The target is a lipocalin-like domain-containing protein from Cytophagales.

Target sequence: MSASHTWAQTGPAKKAQQLTPYELLQGVWATSKEENAVFWVRGSSLYYTDFQDTPVRYSITASKLTIYNEGTPSTSRIKKLTKDSLVYVNEFGFVGRMYKRK

Starting minibinder: NKKKFIQFFEDALKMIDENIKLIEDDEELKKASEKLKKYVQKFVDKAKENLEKISEKILKAYANSVKEFLKIYKKNIKEYLEEKEDEDED

Folding the sequences together gives this model.
Amino acid sequence: MSASHTWAQTGPAKKAQQLTPYELLQGVWATSKEENAVFWVRGSSLYYTDFQDTPVRYSITASKLTIYNEGTPSTSRIKKLTKDSLVYVNEFGFVGRMYKRK
Amino acid sequence: NKKKFIQFFEDALKMIDENIKLIEDDEELKKASEKLKKYVQKFVDKAKENLEKISEKILKAYANSVKEFLKIYKKNIKEYLEEKEDEDED
């Protein structure tokens, strides 16, 4: 009976707690806890705060975020993405630091 | 009207130019600033070439993108300037 005991204890329980990049990106993002939101992500749409009637599409992996604005896609390299923090380097080389609002 | 978007993009170009003058000894930051400038200039050119045909929705999308990039850019420049100030004052 020892074989089933060892296998069950090393199962994928820790992976069940991990969220995908898509799931982690959901929510409202701002550059500081005291500044207004920059963009809001819901599902496959991204809404900029100032003109929310012009949502854009995006794609995301563990290492890249691409936002498809009306004519020029913009791809950023993801340095950190957690449930509360996003750090990325945009296509120009500038570091964006975003924090998720409640 | 649509001309307010062109004015916004032109104001952004001026701000980028002013910040480039503050970058004394970081060639990579200067190159990155020039790339951002070219990106914004492209929107000015497109808007001026097609002012009557381009939709206000498309201009809003351009403006949203530029506002995000400028917010990030300003924070990166601020960090550069603060880092230089710390080096000078020791």

All structures and binding effects described here were computed, and only experiments could confirm them.

## Variant 1: helices 2 and 3

A32M in the binder's helix 2, with S65V, E68L and Y73V in helix 3, was predicted to leave binding about the same. Methionine extended position 32's reach from the target's F94 to F92 and G93, and V73 still met F94. V65 traded a hydrogen bond to target N69 for packing. L68 lay against target Y48 but gave up glutamate's contact with V38 and its hydrogen bonds to Y48 and Y88. Added packing may have offset the lost polar bonds. The starting design remained the parent sequence.

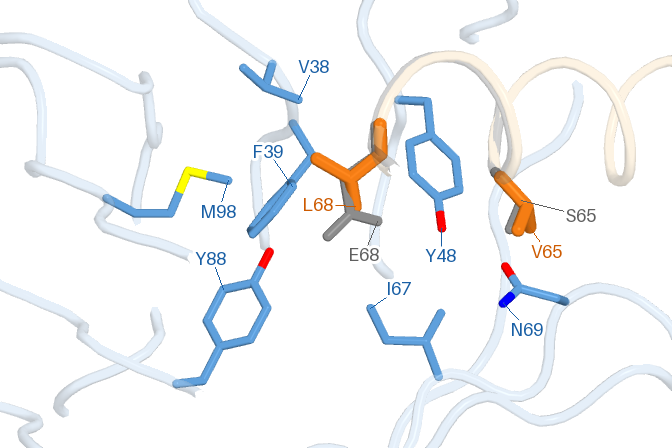
E68L and S65V near target V38, Y48, N69 and Y88, with old side chains in gray, new ones in orange and target residues in blue. Only one of the repeated predictions is pictured each time, with dashes for its possible hydrogen bonds; some don't hold up in repeat predictions, and the text doesn't count them.

## Variant 2: within helix 3

With A61S, N64Y, F69K and Y73W, the design was expected to be a much weaker binder. N64 had hydrogen-bonded to the target's T54 and F51 backbone, whereas tyrosine kept only the packing against Y48 and F51. S61 lost its contact with target E70. K69 and W73 still reached target F92 and F94, respectively, though a charged lysine is probably a poor neighbor for that hydrophobic patch.

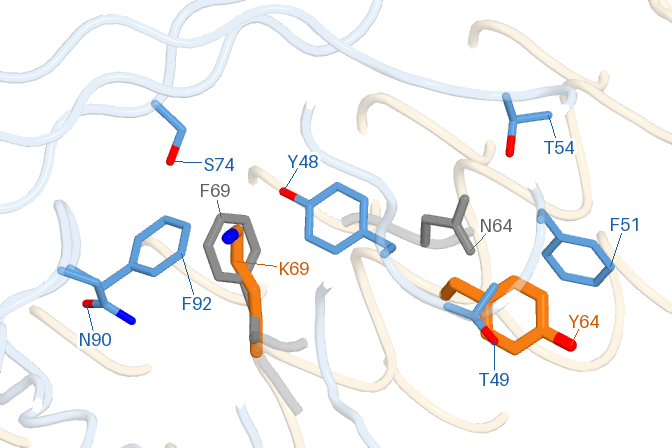
N64Y and F69K with target Y48, F51, T54 and F92.

## Variant 3: valine, phenylalanine and arginines

A32V in helix 2, plus K60R, Y62F and K71R in helix 3, was predicted to diminish binding sharply. In the parent sequence, A32 touched target F94, K60 formed a salt bridge with target D53, K71 rested on target T31, and Y62 only grazed target E70. The variant could not be placed reliably on the target, so there were no new contacts to explain why these modest-looking substitutions fared so poorly.

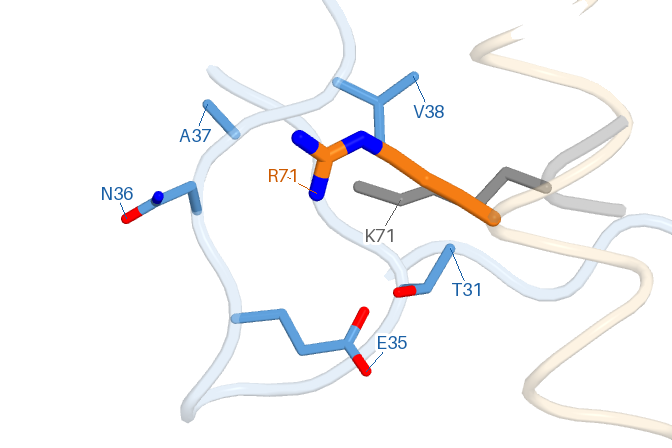
K71R beside target T31, E35 and V38.

## Variant 4: two lysines and two rings

The combination of K35S in helix 2 and K57E, F69M and Y73R in helix 3 was far less likely to bind, by the model. Both lysines had been peripheral, but F69 and Y73 had packed against the target's F92 and F94. Replacing both rings, one with a charged side chain, may have undermined that hydrophobic contact, although the modelled complex was too uncertain to show it.

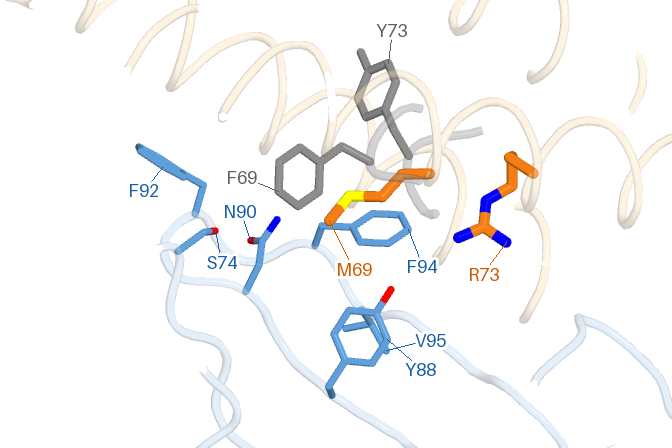
F69M and Y73R near target F92, F94 and V95.

## Variant 5: branched side chains

F5I, L29I, F69I and N76V, spread over all three helices, were together predicted to be very harmful. I5 and I29 lost their hold on target F51 and F94, respectively, while I69 still touched F92. V76 kept its contact with target F94 but could not reproduce asparagine's hydrogen bond to the V95 backbone. All the new residues branch close to the main chain, which may have limited their reach and strained the helices.

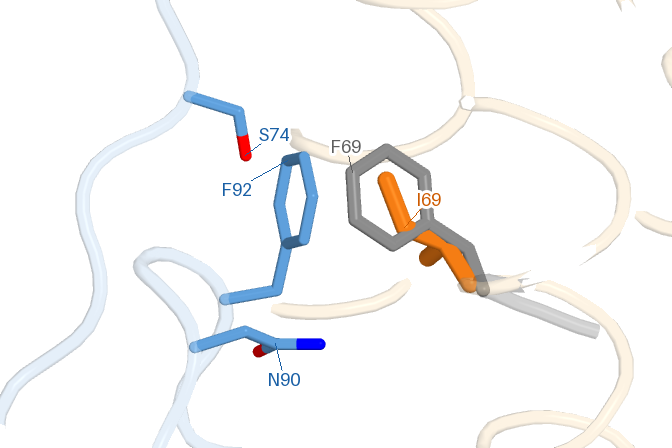
F69I with target S74, N90 and F92.

## Variant 6: positions 35 and 63

Pairing K35R in helix 2 with A63M in helix 3 gave a design predicted to bind worse. Both positions had been marginal, and both gained contacts: R35 packed on target F92 and hydrogen-bonded to its backbone, and M63 met target F51. Elsewhere, the binder's K67 stopped packing against target D50. The contacts did not clearly explain the decline.

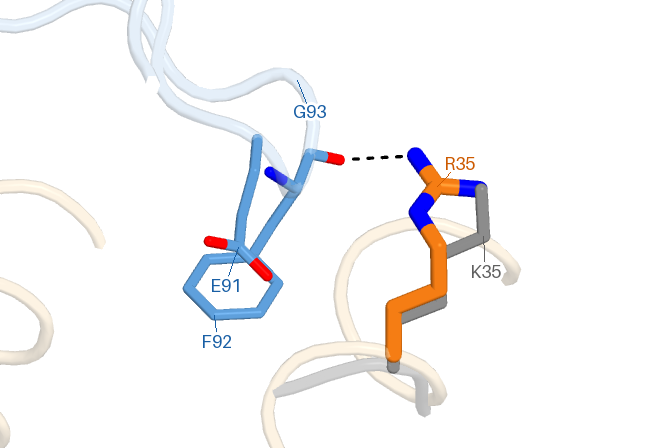
R35 from the K35R substitution beside target E91, F92 and G93.

## Variant 7: a hydroxyl and an arginine

F69Y and K75R, both in helix 3, were predicted to diminish binding. Tyrosine preserved the packing on target F92 and added hydrogen bonds to S74 and E91, while R75 lost the salt bridge that lysine had made with target E35. That loss may have mattered, or the new hydrogen bonds may not have repaid the cost of taking a hydroxyl out of water.

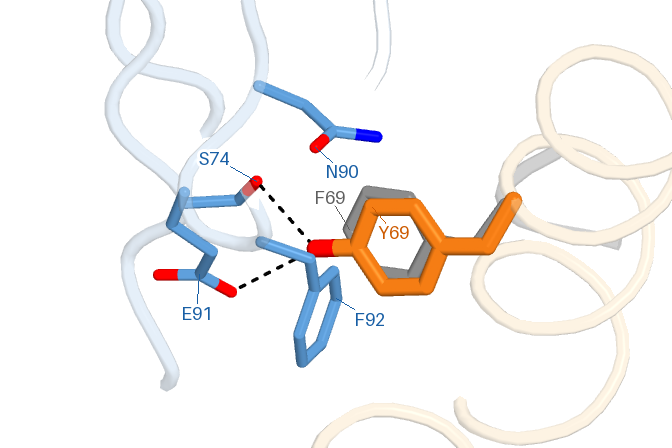
F69Y among target S74, E91 and F92.

## Variant 8: across all three helices

A design carrying F5V, K35I, E68R and I72Q was expected to be a far weaker binder. No dependable binding arrangement emerged. In helix 3, E68R reversed the charge of a residue that had accepted hydrogen bonds from target Y48 and Y88, and I72Q put a polar amide where isoleucine had covered target F94 and G96. Either could have been costly, as could shrinking F5, helix 1's contact with target F51.

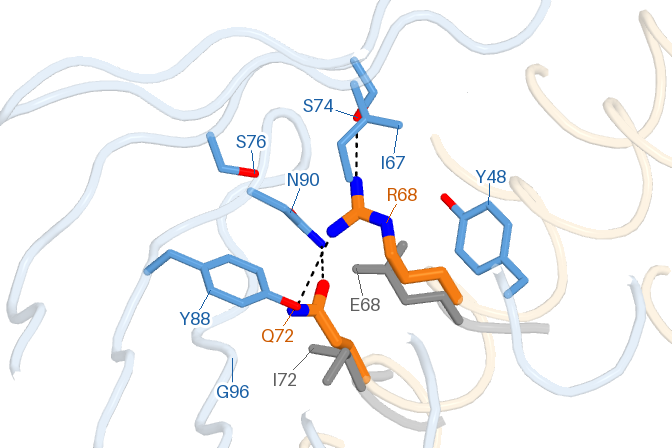
E68R and I72Q near target Y48, Y88 and G96.

## Variant 9: positions 5, 36, 60 and 65

F5R, L36F, K60Q and S65Q were collectively predicted to be harmless, with no clear gain. R5 no longer held target F51, and Q60 gave up both the salt bridge to target D53 and the packing on F51 and T54. Q65 packed on target N69 instead of hydrogen-bonding to it. In helix 2, F36 preserved leucine's contacts with target F92 and F94. The lost interactions were apparently dispensable in this combination, and the parent sequence stayed unchanged.

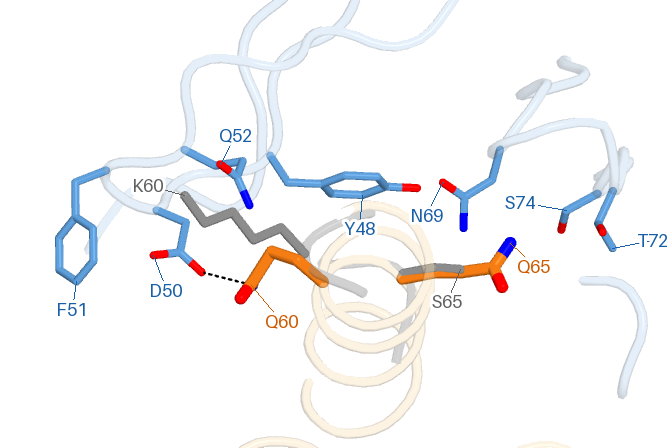
K60Q and S65Q with target D50, F51 and N69.

## Variant 10: two asparagines

N64V and N76Q in helix 3 made the design much less likely to bind, by the model. The original asparagines had hydrogen-bonded to the target's backbone at F51 and V95, respectively. Valine's side chain cannot make such a bond, and glutamine holds its amide one carbon farther out. Losing these anchors was a plausible cause, but the complex was too poorly defined to confirm it.

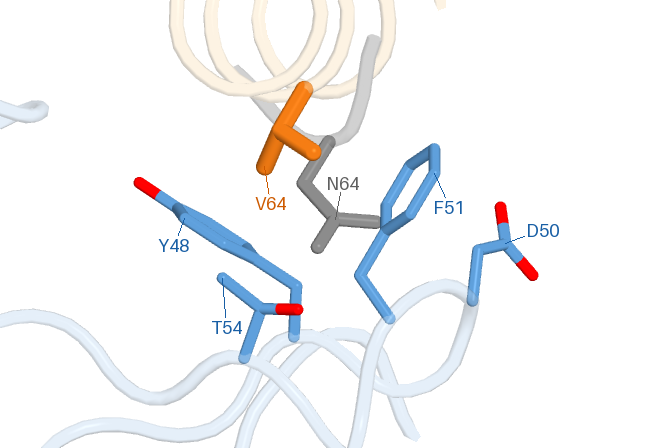
N64V beside target Y48, F51 and T54.

## Variant 11: positions 36, 60, 69 and 71

L36Q in helix 2, together with K60R, F69W and K71M in helix 3, was predicted to be harmful. Q36 still touched target F92 and F94, but brought a polar group to their rings. R60 kept target F51 while losing T54 and the D53 salt bridge. W69 stayed on target F92, and M71 added target V38 to its contact with T31. With much of the packing intact, a poorer chemical match may have been responsible.

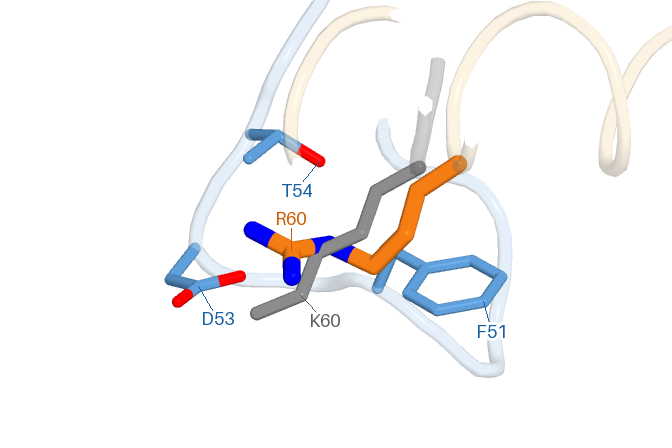
K60R near target F51, D53 and T54.

## Variant 12: changing charges

With L29I in helix 2 and N64D, E68K and N76T in helix 3, the design was predicted to bind far worse. Its position on the target was unresolved. Aspartate resembles N64 in shape but lacks its hydrogen-bond donor, and brings a negative charge near target D50. K68 could not accept hydrogen bonds from the target's tyrosines, and T76 may have been too short to reach the V95 backbone.

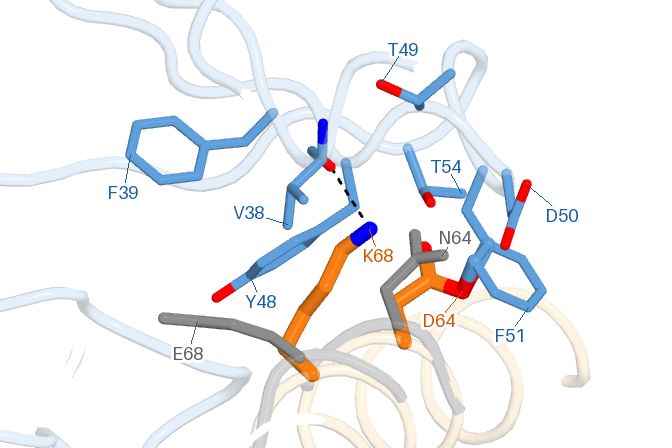
E68K and N64D with target V38, Y48, D50 and F51.

## Variant 13: along helix 3

K57D, K60V, Y73F and K75R were predicted to cause a large drop in binding. D57 made no lasting contact, and V60 lost the salt bridge to target D53, only brushing Q52 and T54. F73 stayed on target F94, and this time R75 kept the bridge to target E35. Since variant 9 tolerated losing the D53 bridge, that loss alone was an unconvincing explanation. Removing two lysines and adding an acid near an acidic target loop may have contributed.

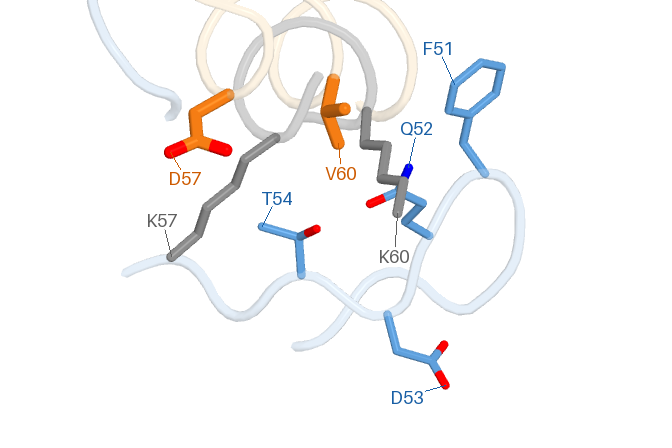
K60V and K57D beside target F51, Q52, D53 and T54.

## Variant 14: positions 60, 64, 72 and 76

The helix 3 substitutions K60Y, N64D, I72S and N76Y gave a design expected to be a much weaker binder. The model found no convincing placement for it. Serine offered little of the nonpolar surface that I72 had laid over target F94 and G96, and both backbone-binding asparagines were gone. A bulky tyrosine probably could not match N76's fit against target V95, though no single substitution could be blamed.

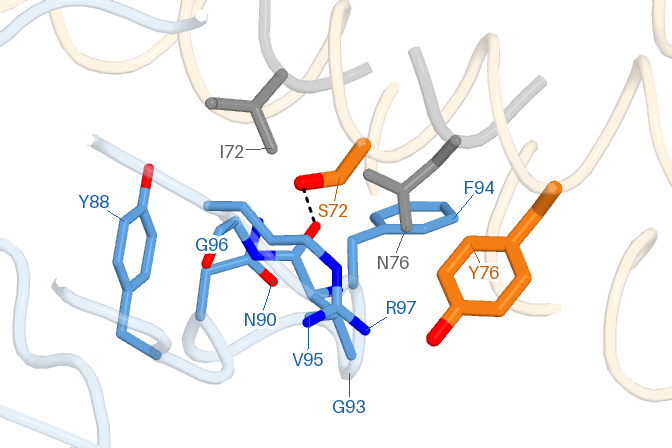
I72S and N76Y near target F94, V95 and G96.

## Variant 15: two alanines

A32N in helix 2 and A63V in helix 3 were predicted to boost binding. N32 kept alanine's contact with target F94, added packing on F92 and hydrogen-bonded to the F92 backbone. V63 turned a glancing contact with target F51 into packing, and the binder's K71 gained a salt bridge to target E35. These compact side chains may have filled gaps without displacing their neighbors. Both substitutions were carried into a new parent sequence.

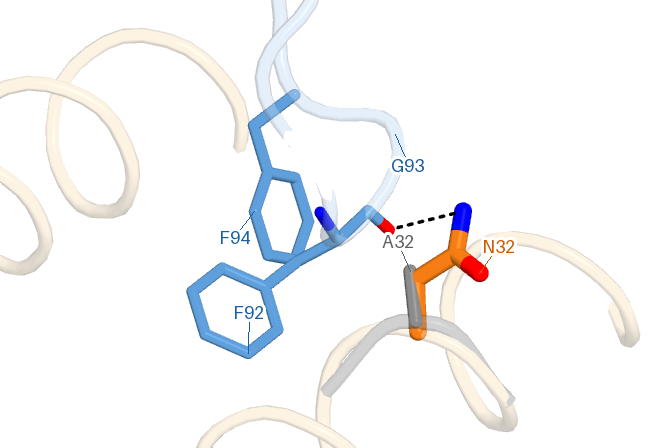
A32N with target F92, G93 and F94.

## Variant 16: positions 43, 52, 58 and 65

Adding F43L and E52D in helix 2 and I58V and S65A in helix 3 gave a design predicted to bind better than the new parent sequence. Positions 43 and 52 had no stable target contact before or after, while V58 gained packing on target E70. A65 gave up serine's hydrogen bond to target N69, and the binder's E68 lost its bond to target Y48. The contacts did not readily explain the gain, though alanine's preference for helices may have helped. All four substitutions were kept.

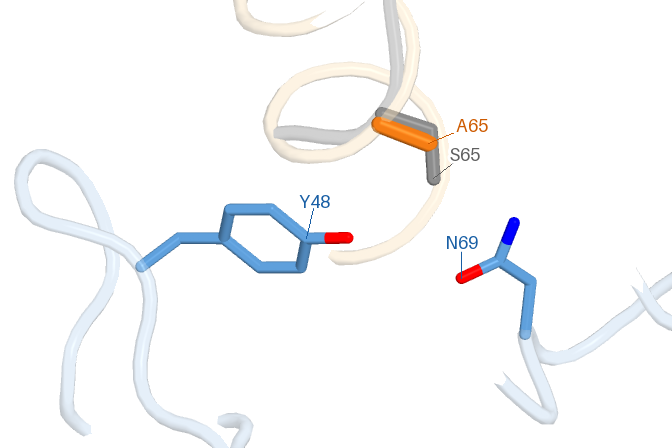
S65A beside target Y48 and N69.

## What the predictions favor

The best design overall was variant 16, which combined A32N, F43L, E52D, I58V, A63V and S65A. It had a confidently modelled interface and was expected to be a stronger binder than the starting design.

Final sequence: NKKKFIQFFEDALKMIDENIKLIEDDEELKKNSEKLKKYVQKLVDKAKENLDKISEKVLKAYVNAVKEFLKIYKKNIKEYLEEKEDEDED

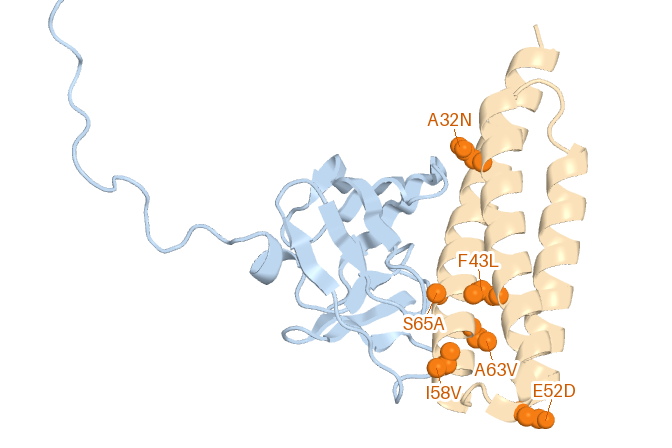
The final complex, with the target in pale blue, the binder in pale orange and side chains that differ from the start as orange spheres.

The predictions favor hydrophobic cover for the target's F92 and F94, supplied by binder L29, L36, Y39, F69, I72 and Y73, along with packing on target F51, where V63 sat. They also favor short amides that reach the target's backbone: binder N32 at F92, N64 at F51 and N76 at V95. Around these, binder E68 hydrogen-bonded to target Y88, while K60, K67, K71 and K75 paired with the target's acidic D53, D50 and E35.

Every variant that replaced L29, N64, F69, I72 or N76, or put a positive charge at position 68, was predicted to bind worse, so those changes are best avoided. Because substitutions always came in groups, individual effects remain inferences. Position 65 appeared more forgiving, and extra contacts alone did not ensure a predicted gain. Overall, the model favors keeping the hydrophobic patch covered and the asparagine anchors intact, with compact additions at their edges.